# Interface edits in a minibinder against a cupin type-2 domain-containing protein

Target sequence: MRISRLDEVGFEDFVERGSRSASRKTLVMEKFFRLRYYSLEPGGQTPFDIHDYEHVVVVVKGRGSIISREDEAPRIYHVAEGDVIHIGPRDPHQFVNTGNTPFEFLCFSTSSELYVGKVQEALGGKT

Starting binder sequence: MFKVNIYSMSDEEVIEVIEELKREFRKHGGKYSEEALQAADLFLDIVDFLGLEQNRRRREEEEQ

Folding the sequences together gives this model.
């Protein structure tokens, strides 16, 4: 059994192309799944991403938006503390802090090791 | 994409949403290892507990 406290795990700057003012903590990294905690400063964003694996996201602090696409049209989901979001296979998503306070969320993902490598090759991969 | 706020749901609604999310991960037949599915179940059980605990705290405050 391994126990970690959230406030004892340090943030790392998230410096992928398409990110801005974003940092994250990796809480769990396993062969088939991971759990990360993200923090976006006001105006911050993650990259815009599409992949075959899924997320469950829980908003812990603040509010923001998820930029998506439905039927070839843009779609924006407004999210706030206590929201639980399922991002299904190939659901386009980009998190953006459209507010003036930190926007923080937990992100559970399926493992990217085996599956994401194949998707990244097909899509020109970002995560 | 699916979104709900677990802090605004009854206990029954939280339980139903969490069970639905567990089924969503299993819809894709063989896509994920059993270990990944068990991890998703565990994470969703934690989310379930958070919603139920928030409801318990709200009921206590209403008894004032």
């Amino acid at each position: 059994m391994r126990i970690s406290r959230l406030d004892e795990v340090g943030f790392e700057d998230f410096v992928e192309r398409g990110s801005r003012s974003a940092s994250r903590k990796t809480l769990v990294m396993e062969k088939f799944f991971r759990l990360r905690y993200y923090s976006l400063e006001p105006g911050g964003q993650t990259p815009f991403d599409i992949h075959d694996y899924e997320h469950v996201v829980v908003v812990v602090k603040g509010r923001g938006s998820i930029i998506s696409r439905e039927d070839e049209a843009p779609r924006i989901y407004h999210v706030a503390e206590g929201d639980v979001i399922h991002i299904g296979p190939r659901d386009p998503h980009q998190f953006v802090n459209t507010g003036n306070t930190p926007f923080e969320f937990l992100c559970f993902s399926t493992s990217s090791e085996l599956y994401v490598g194949k998707v990244q090759e097909a899509l020109g991969g970002k995560t | 994409m699916f979104k709900v706020n677990i802090y605004s749901m009854s206990d029954e609604e939280v339980i139903e949403v969490i069970e639905e999310l567990k089924r969503e991960f299993r819809k894709h037949g063989g896509k994920y290892s059993e270990e990944a599915l068990q991890a998703a179940d565990l994470f969703l059980d934690i989310v379930d507990f958070l919603g139920l605990e928030q409801n318990r705290r709200r009921r206590e405050e209403e008894e004032q």

All structures and binding effects described here were computed rather than measured.

## The first helix and the following loop

The interaction made by the L21V/F25L/S33N variant was predicted to be far weaker than that of the starting design, which remained the baseline. Binder L21 had rested against target H86, F25 against target E54, V56, F108 and T110, and S33 against target F32. Shrinking two hydrophobic helix residues may have loosened this packing, but the variant could not be placed reliably on the target.

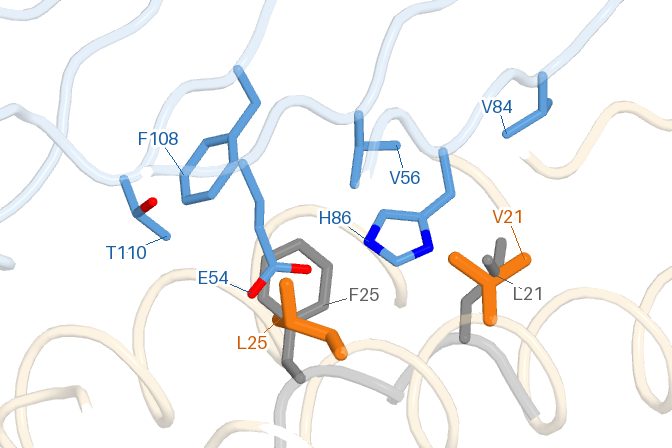
Binder edits F25L and L21V, with old side chains in gray and new ones in orange, near target E54, V56, H86 and F108 in blue. In every panel, a dashed line is a polar contact in that particular model; the discussion ignores those that don't recur across predictions.

L21I/K31F/A40D yielded a much looser predicted binder, with no dependable pose. Phenylalanine could not reproduce the hydrogen bond from binder K31 to the target D52 backbone. A40D also put a charge where alanine had met target F108, a plausible cost since carboxylates are hard to bury.

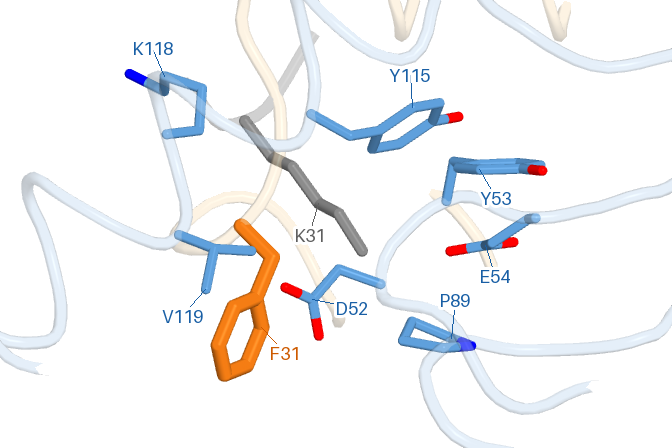
Binder edit K31F near target D52, Y53 and Y115.

## The N-terminal strand and the second helix

With K3I/A39G, predicted affinity improved, and this variant became the baseline. Binder K3 had formed a salt bridge with target D83 and a hydrogen bond to the target H78 backbone. Isoleucine gave up both, kept the packing against target D83 and I85, and added Y77 and V79. A branched hydrophobic residue suits both a strand and these largely nonpolar neighbors. Binder G39 merely grazed target F33 and F108, where alanine had packed, so K3I seemed the likelier contributor, though it was not tested alone.

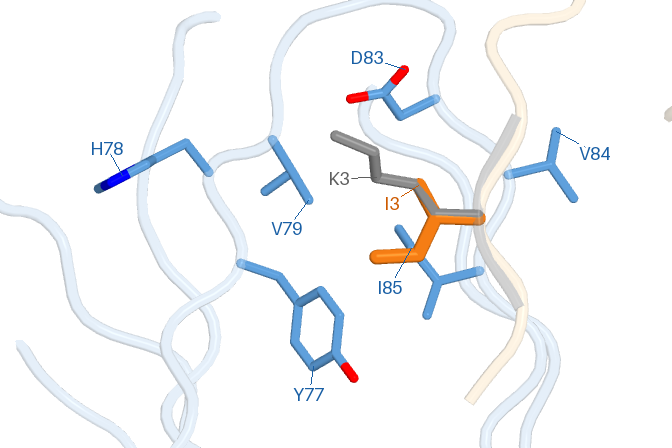
Binder edit K3I near target Y77, V79, D83 and I85.

M1L/F43V was predicted to be strongly affinity-reducing. Binder M1 had lain against target I66, Y77 and I85, while F43, on the second helix, had covered target L35, V56, V58 and F108. The shorter replacements may have underfilled these hydrophobic patches, but no reliable complex emerged to confirm it.

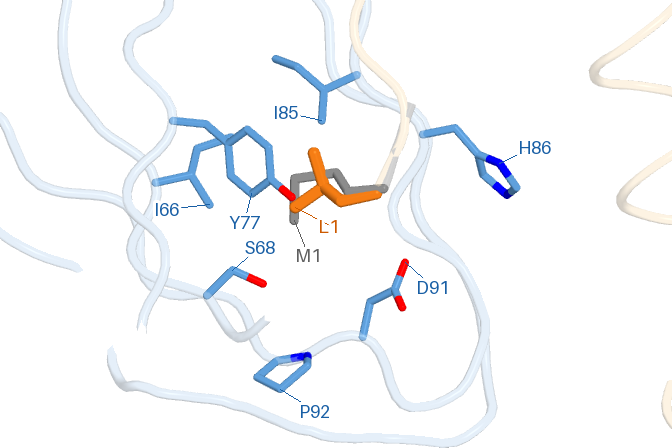
Binder edit M1L near target I66, Y77 and I85.

The V4T/K31L/A40G/F43Y variant looked, in the prediction, like a far worse binder than the baseline. Binder T4 kept the backbone pairing with target V84, L31 traded the bond to target D52 for contact with Y115, and G40 nearly lost touch with target F108. Binder Y43 hydrogen-bonded to the backbone of target V56 and L106 but no longer packed against V58. Those bonds may not have repaid the burial of a hydroxyl, and a second consecutive glycine may have destabilized the helix.

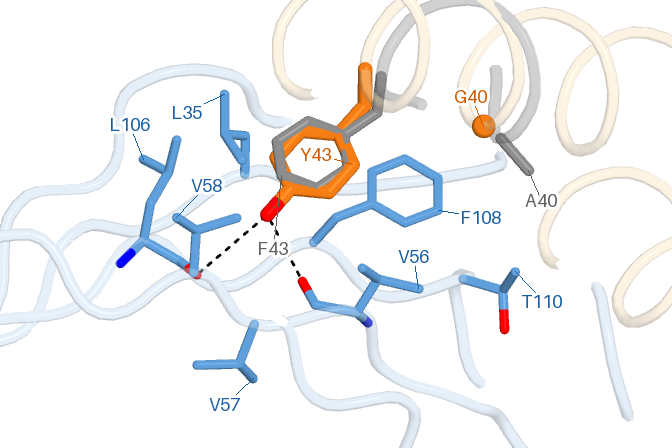
Binder edits F43Y and A40G near target L35, V56, L106 and F108.

The modelled interaction gained strength with F2K/F25V/A36Q/A40Y, and all four edits entered the baseline. On the second helix, binder Q36 kept alanine's contact with target F32, reached T110 and L114, and hydrogen-bonded to the L114 backbone. Binder Y40 lay against target E54, F108 and S109 and bonded to the backbone of E54 and T110.

Meanwhile, binder K2 kept only the backbone pairing with target H86, and the smaller V25 touched H86 alone. In the binder loop, Y32 gained a bond to the target E54 backbone, while K31 lost its bond to target D52 and S33 its contact with target F32. Y40 may have taken over space vacated by F25 and added polar anchoring, though the edits' effects could not be separated.

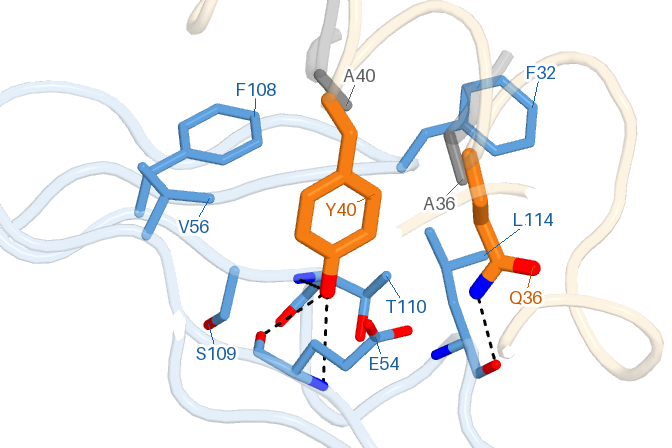
Binder edits A36Q and A40Y near target F32, E54, F108, T110 and L114.

## The loops and the aromatic contacts

Applied to this baseline, I6K/G29Q/K31R/Y40W yielded a far looser predicted binder whose placement was uncertain. Binder G29 and K31 had made little contact, but I6 had packed against target V84, a poor partner for a charge. Tryptophan was also bulkier than binder Y40 and lacked its hydroxyl, so either I6K or Y40W could have disrupted the fit.

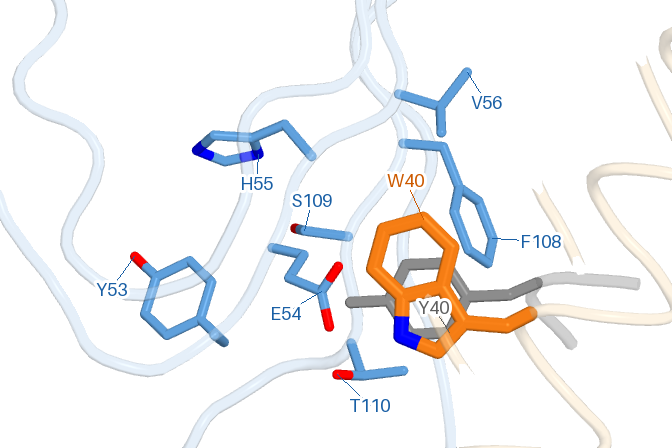
Binder edit Y40W near target E54, F108, S109 and T110.

With Y32H/F43S, computed affinity diminished sharply. Binder H32 still hydrogen-bonded to target E54 but lost the bond to its backbone. Binder S43 reached only target F108, leaving L35, V56 and V58, and binder Y40 also came away from F108. New bonds from binder H28 to target E54 and from binder Y40 to target T110 apparently could not offset the lost hydrophobic cover.

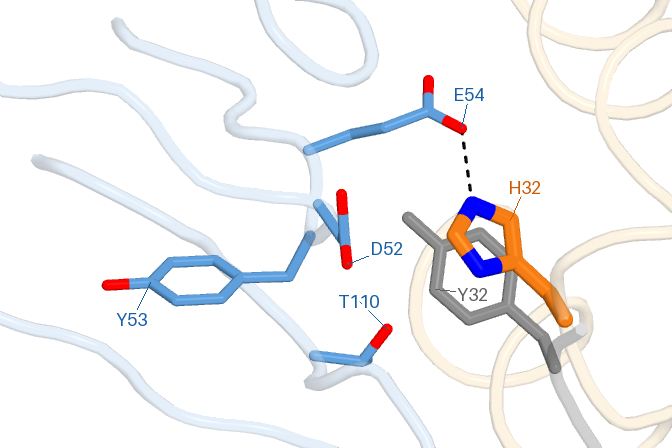
Binder edit Y32H near target Y53, E54 and T110.

## The strand pairing and its neighbors

M1G/I3F/Y32M/F43M was computed to be severely affinity-reducing and gave no trustworthy pose. Glycine removed the binder side chain that had met target I66, Y77 and I85, and M32 could not replace tyrosine's hydrogen bonds to target E54. The hydrophobic residues at binder positions 3 and 43 changed shape too, leaving several possible causes.

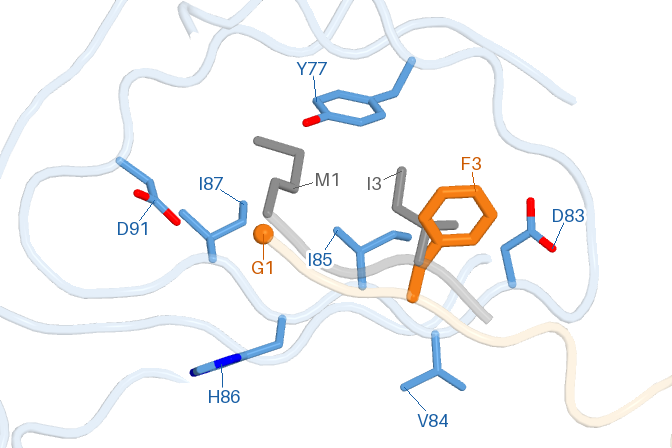
Binder edits M1G and I3F near target Y77, D83, I85 and D91.

The I3L/N5D/Y32F variant looked like a much worse binder in the model, which could not settle its position. Binder N5 had hydrogen-bonded to target D83 and the E81 backbone, so an aspartate there would probably be repelled by these acidic residues. Y32F removed the hydroxyl that had engaged target E54, and I3L altered the branching beside target V79 and I85.

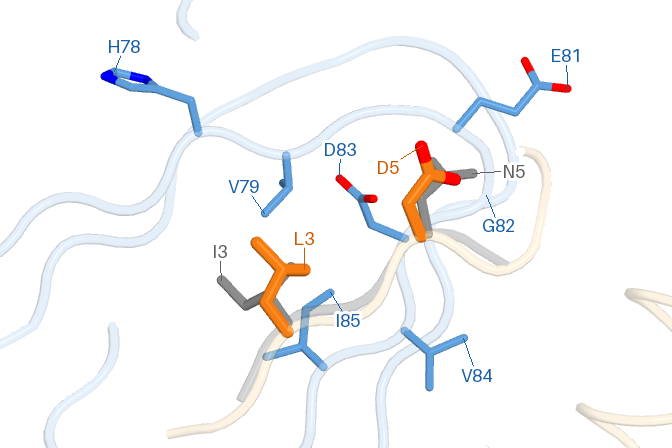
Binder edits I3L and N5D near target V79, E81, D83 and I85.

## The rim and the hydrophobic center

The predicted interaction lost a great deal of strength with Y7W/L21F/E24D/F43M. Binder W7 kept the contacts with target E81 and G82, F21 added target V84 to its H86 contact, and D24 stayed marginal. Binder M43 lost target V58. A flexible chain may have filled that patch less well than a ring, but these modest changes did not fully explain so large a drop.

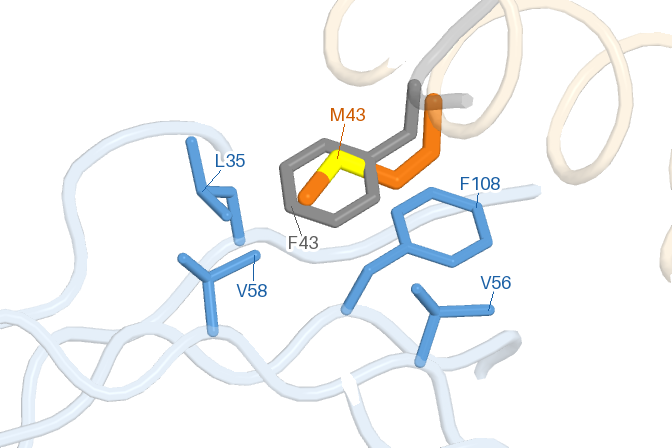
Binder edit F43M near target L35, V56, V58 and F108.

Y7F/K27A yielded a binder predicted to be about equivalent to the baseline and was not carried forward. Binder F7 sat against target E81 and G82 as tyrosine had, suggesting that the hydroxyl was dispensable. Binder position 27 made no lasting contact in either form, and a new bond from binder H28 to target E54 brought no evident benefit.

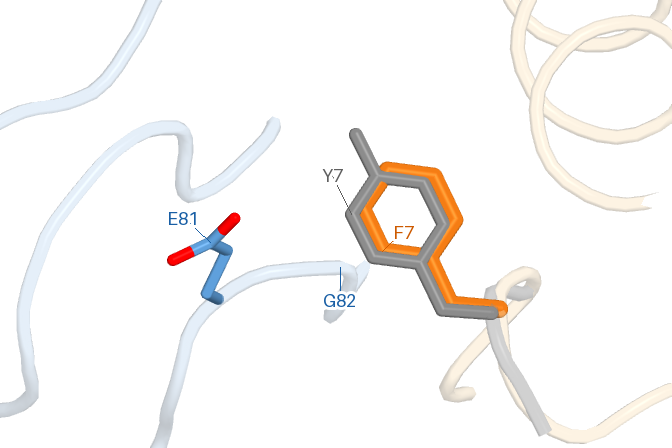
Binder edit Y7F near target E81 and G82.

With K2T/H28R/G39M, predicted affinity fell far below the baseline. Binder T2 kept the backbone pairing with target H86, R28 stayed on target P89 and added a salt bridge to E54, and M39 packed against target F33 and T110. These added contacts did not account for the loss.

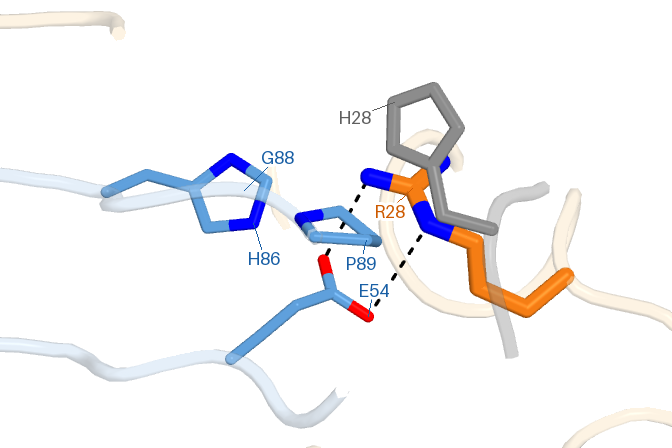
Binder edit H28R near target E54 and P89.

Y7F/K31L was predicted to be roughly affinity-neutral, leaving the baseline unchanged. Binder F7 again met target E81 and G82, and binder H28 again picked up target E54. Binder position 31 went from brushing target D52 to brushing V119, suggesting that its charge mattered little in this baseline.

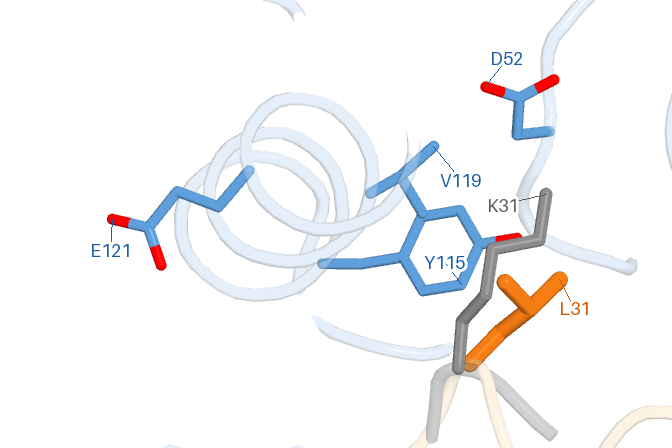
Binder edit K31L near target D52 and V119.

## Along the second helix

The Q36N/F43L variant looked far worse than the baseline in predicted binding, and its pose was unresolved. Asparagine, one methylene shorter than binder Q36, may not have reached the target L114 backbone. Leucine kept binder position 43 hydrophobic but offered less surface to target L35, V56, V58 and F108.

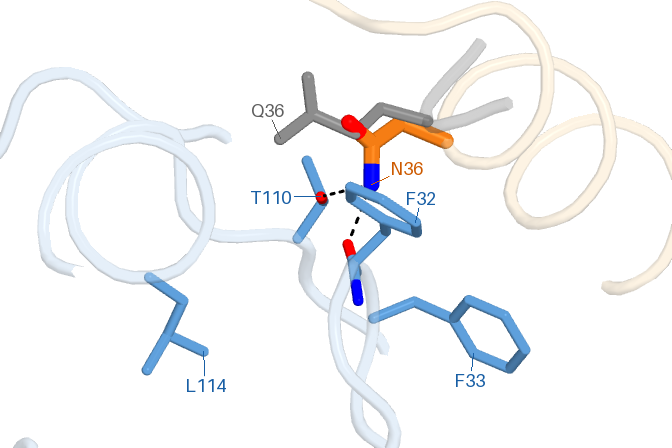
Binder edit Q36N near target F32, F33, T110 and L114.

The modelled interaction of Q36N/F43V also lost much of the baseline's strength. Binder N36 hydrogen-bonded to target T110 but gave up the bond to L114 and the packing against F32, T110 and L114. Binder V43 touched target F33, V56 and F108 while losing L35 and V58. Both side chains appeared too short for their former partners, though neither edit was isolated.

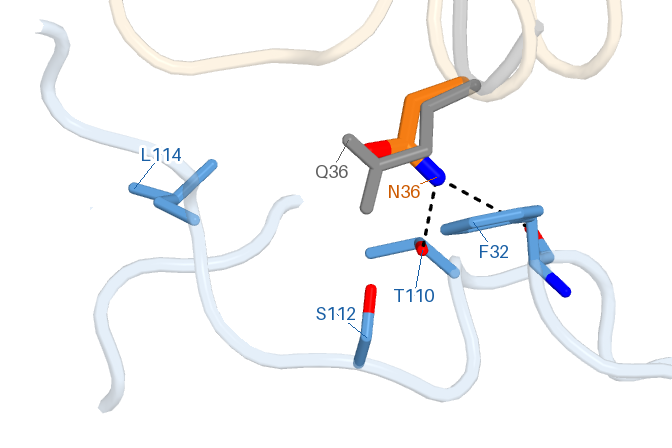
Binder edit Q36N near target F32, T110, S112 and L114.

E24Y/G29Q/E35I/Y40L yielded a much looser computed binder with no well-defined position on the target. Binder E24 and G29 had been peripheral, and E35 had leaned on target F32. Leucine could not make the bonds from binder Y40 to the backbone of target E54 and T110, one plausible source of the loss.

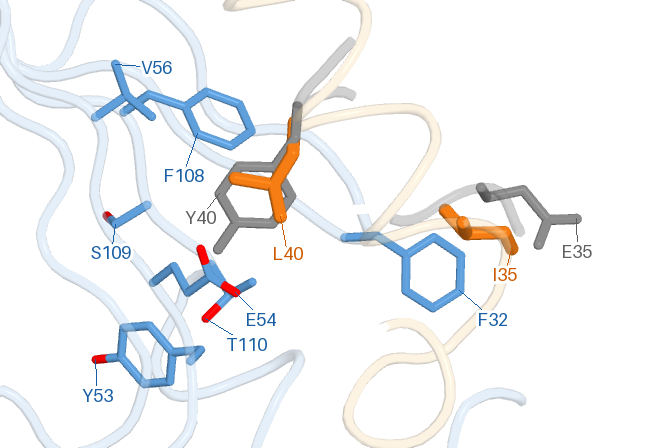
Binder edits Y40L and E35I near target F32, E54, F108 and T110.

With Y7F/L44Y/L50M, predicted affinity improved over the baseline, and the edits were kept. Binder Y44 preserved leucine's contact with target V56 and added both packing and a hydrogen bond to H86, suiting a spot where nonpolar surface meets a polar side chain. Binder F7 kept its contacts, and M50 only skimmed target V58. Since Y7F had appeared in two neutral variants, L44Y was the likeliest contributor, although a role for L50M could not be excluded.

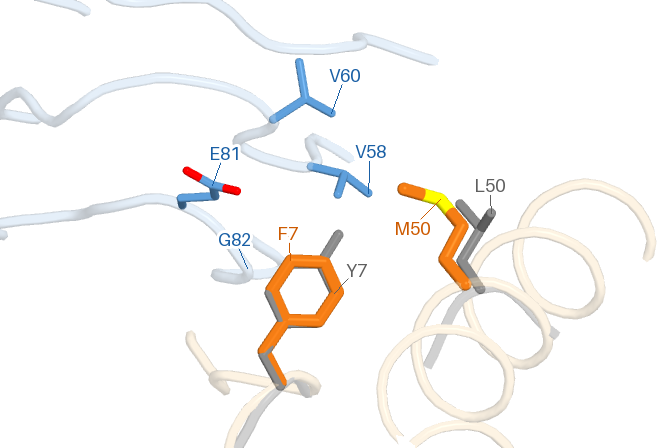
Binder edits Y7F and L50M near target V58, V60, E81 and G82.

## The whole interface

This last variant was the best overall and was predicted to bind far better than the starting design. It carried F2K/K3I/Y7F/F25V/A36Q/A39G/A40Y/L44Y/L50M.

Final binder sequence: MKIVNIFSMSDEEVIEVIEELKREVRKHGGKYSEEQLQGYDLFYDIVDFMGLEQNRRRREEEEQ

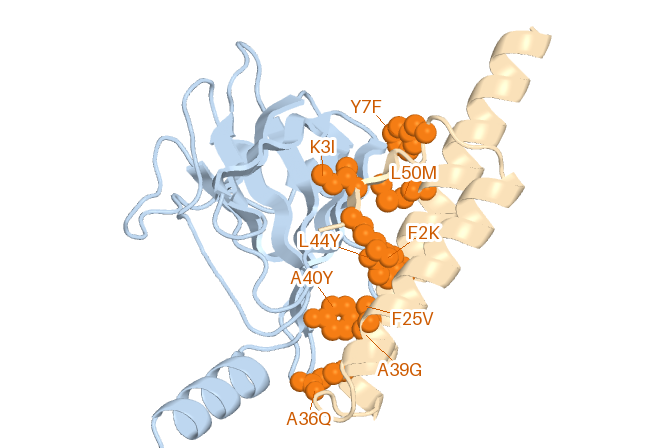
The final complex, with the target in pale blue, the binder in pale orange and the side chains that differ from the start as orange spheres.

The predictions favored a binder that paired its backbone at positions 2, 4 and 6 with target H86, V84 and G82. Along that stretch they favored hydrophobic M1 and I3 against target Y77 and I85, I6 against target V84, and a neutral hydrogen-bonding N5 beside target E81 and D83.

On the second helix, they favored binder F43 over target L35, V56, V58 and F108, with binder V47 extending the hydrophobic cover. Around this center, the preferred side chains both packed and hydrogen-bonded: Y32 to target E54, Q36 to target T110 or L114, Y40 to the backbone of target E54 and T110, and Y44 to target H86.

Every variant that replaced binder F43, or Q36 or Y40 once they were in place, was predicted to bind far worse. So were those that replaced M1, L21 or Y32, or put a charge at binder position 5, 6 or 40. These edits always came with others, so their individual costs remained uncertain, but the predictions argued for avoiding them. Y7F, K27A and K31L were tolerated at the rim, where an extra hydrogen bond or salt bridge was no guarantee of tighter predicted binding.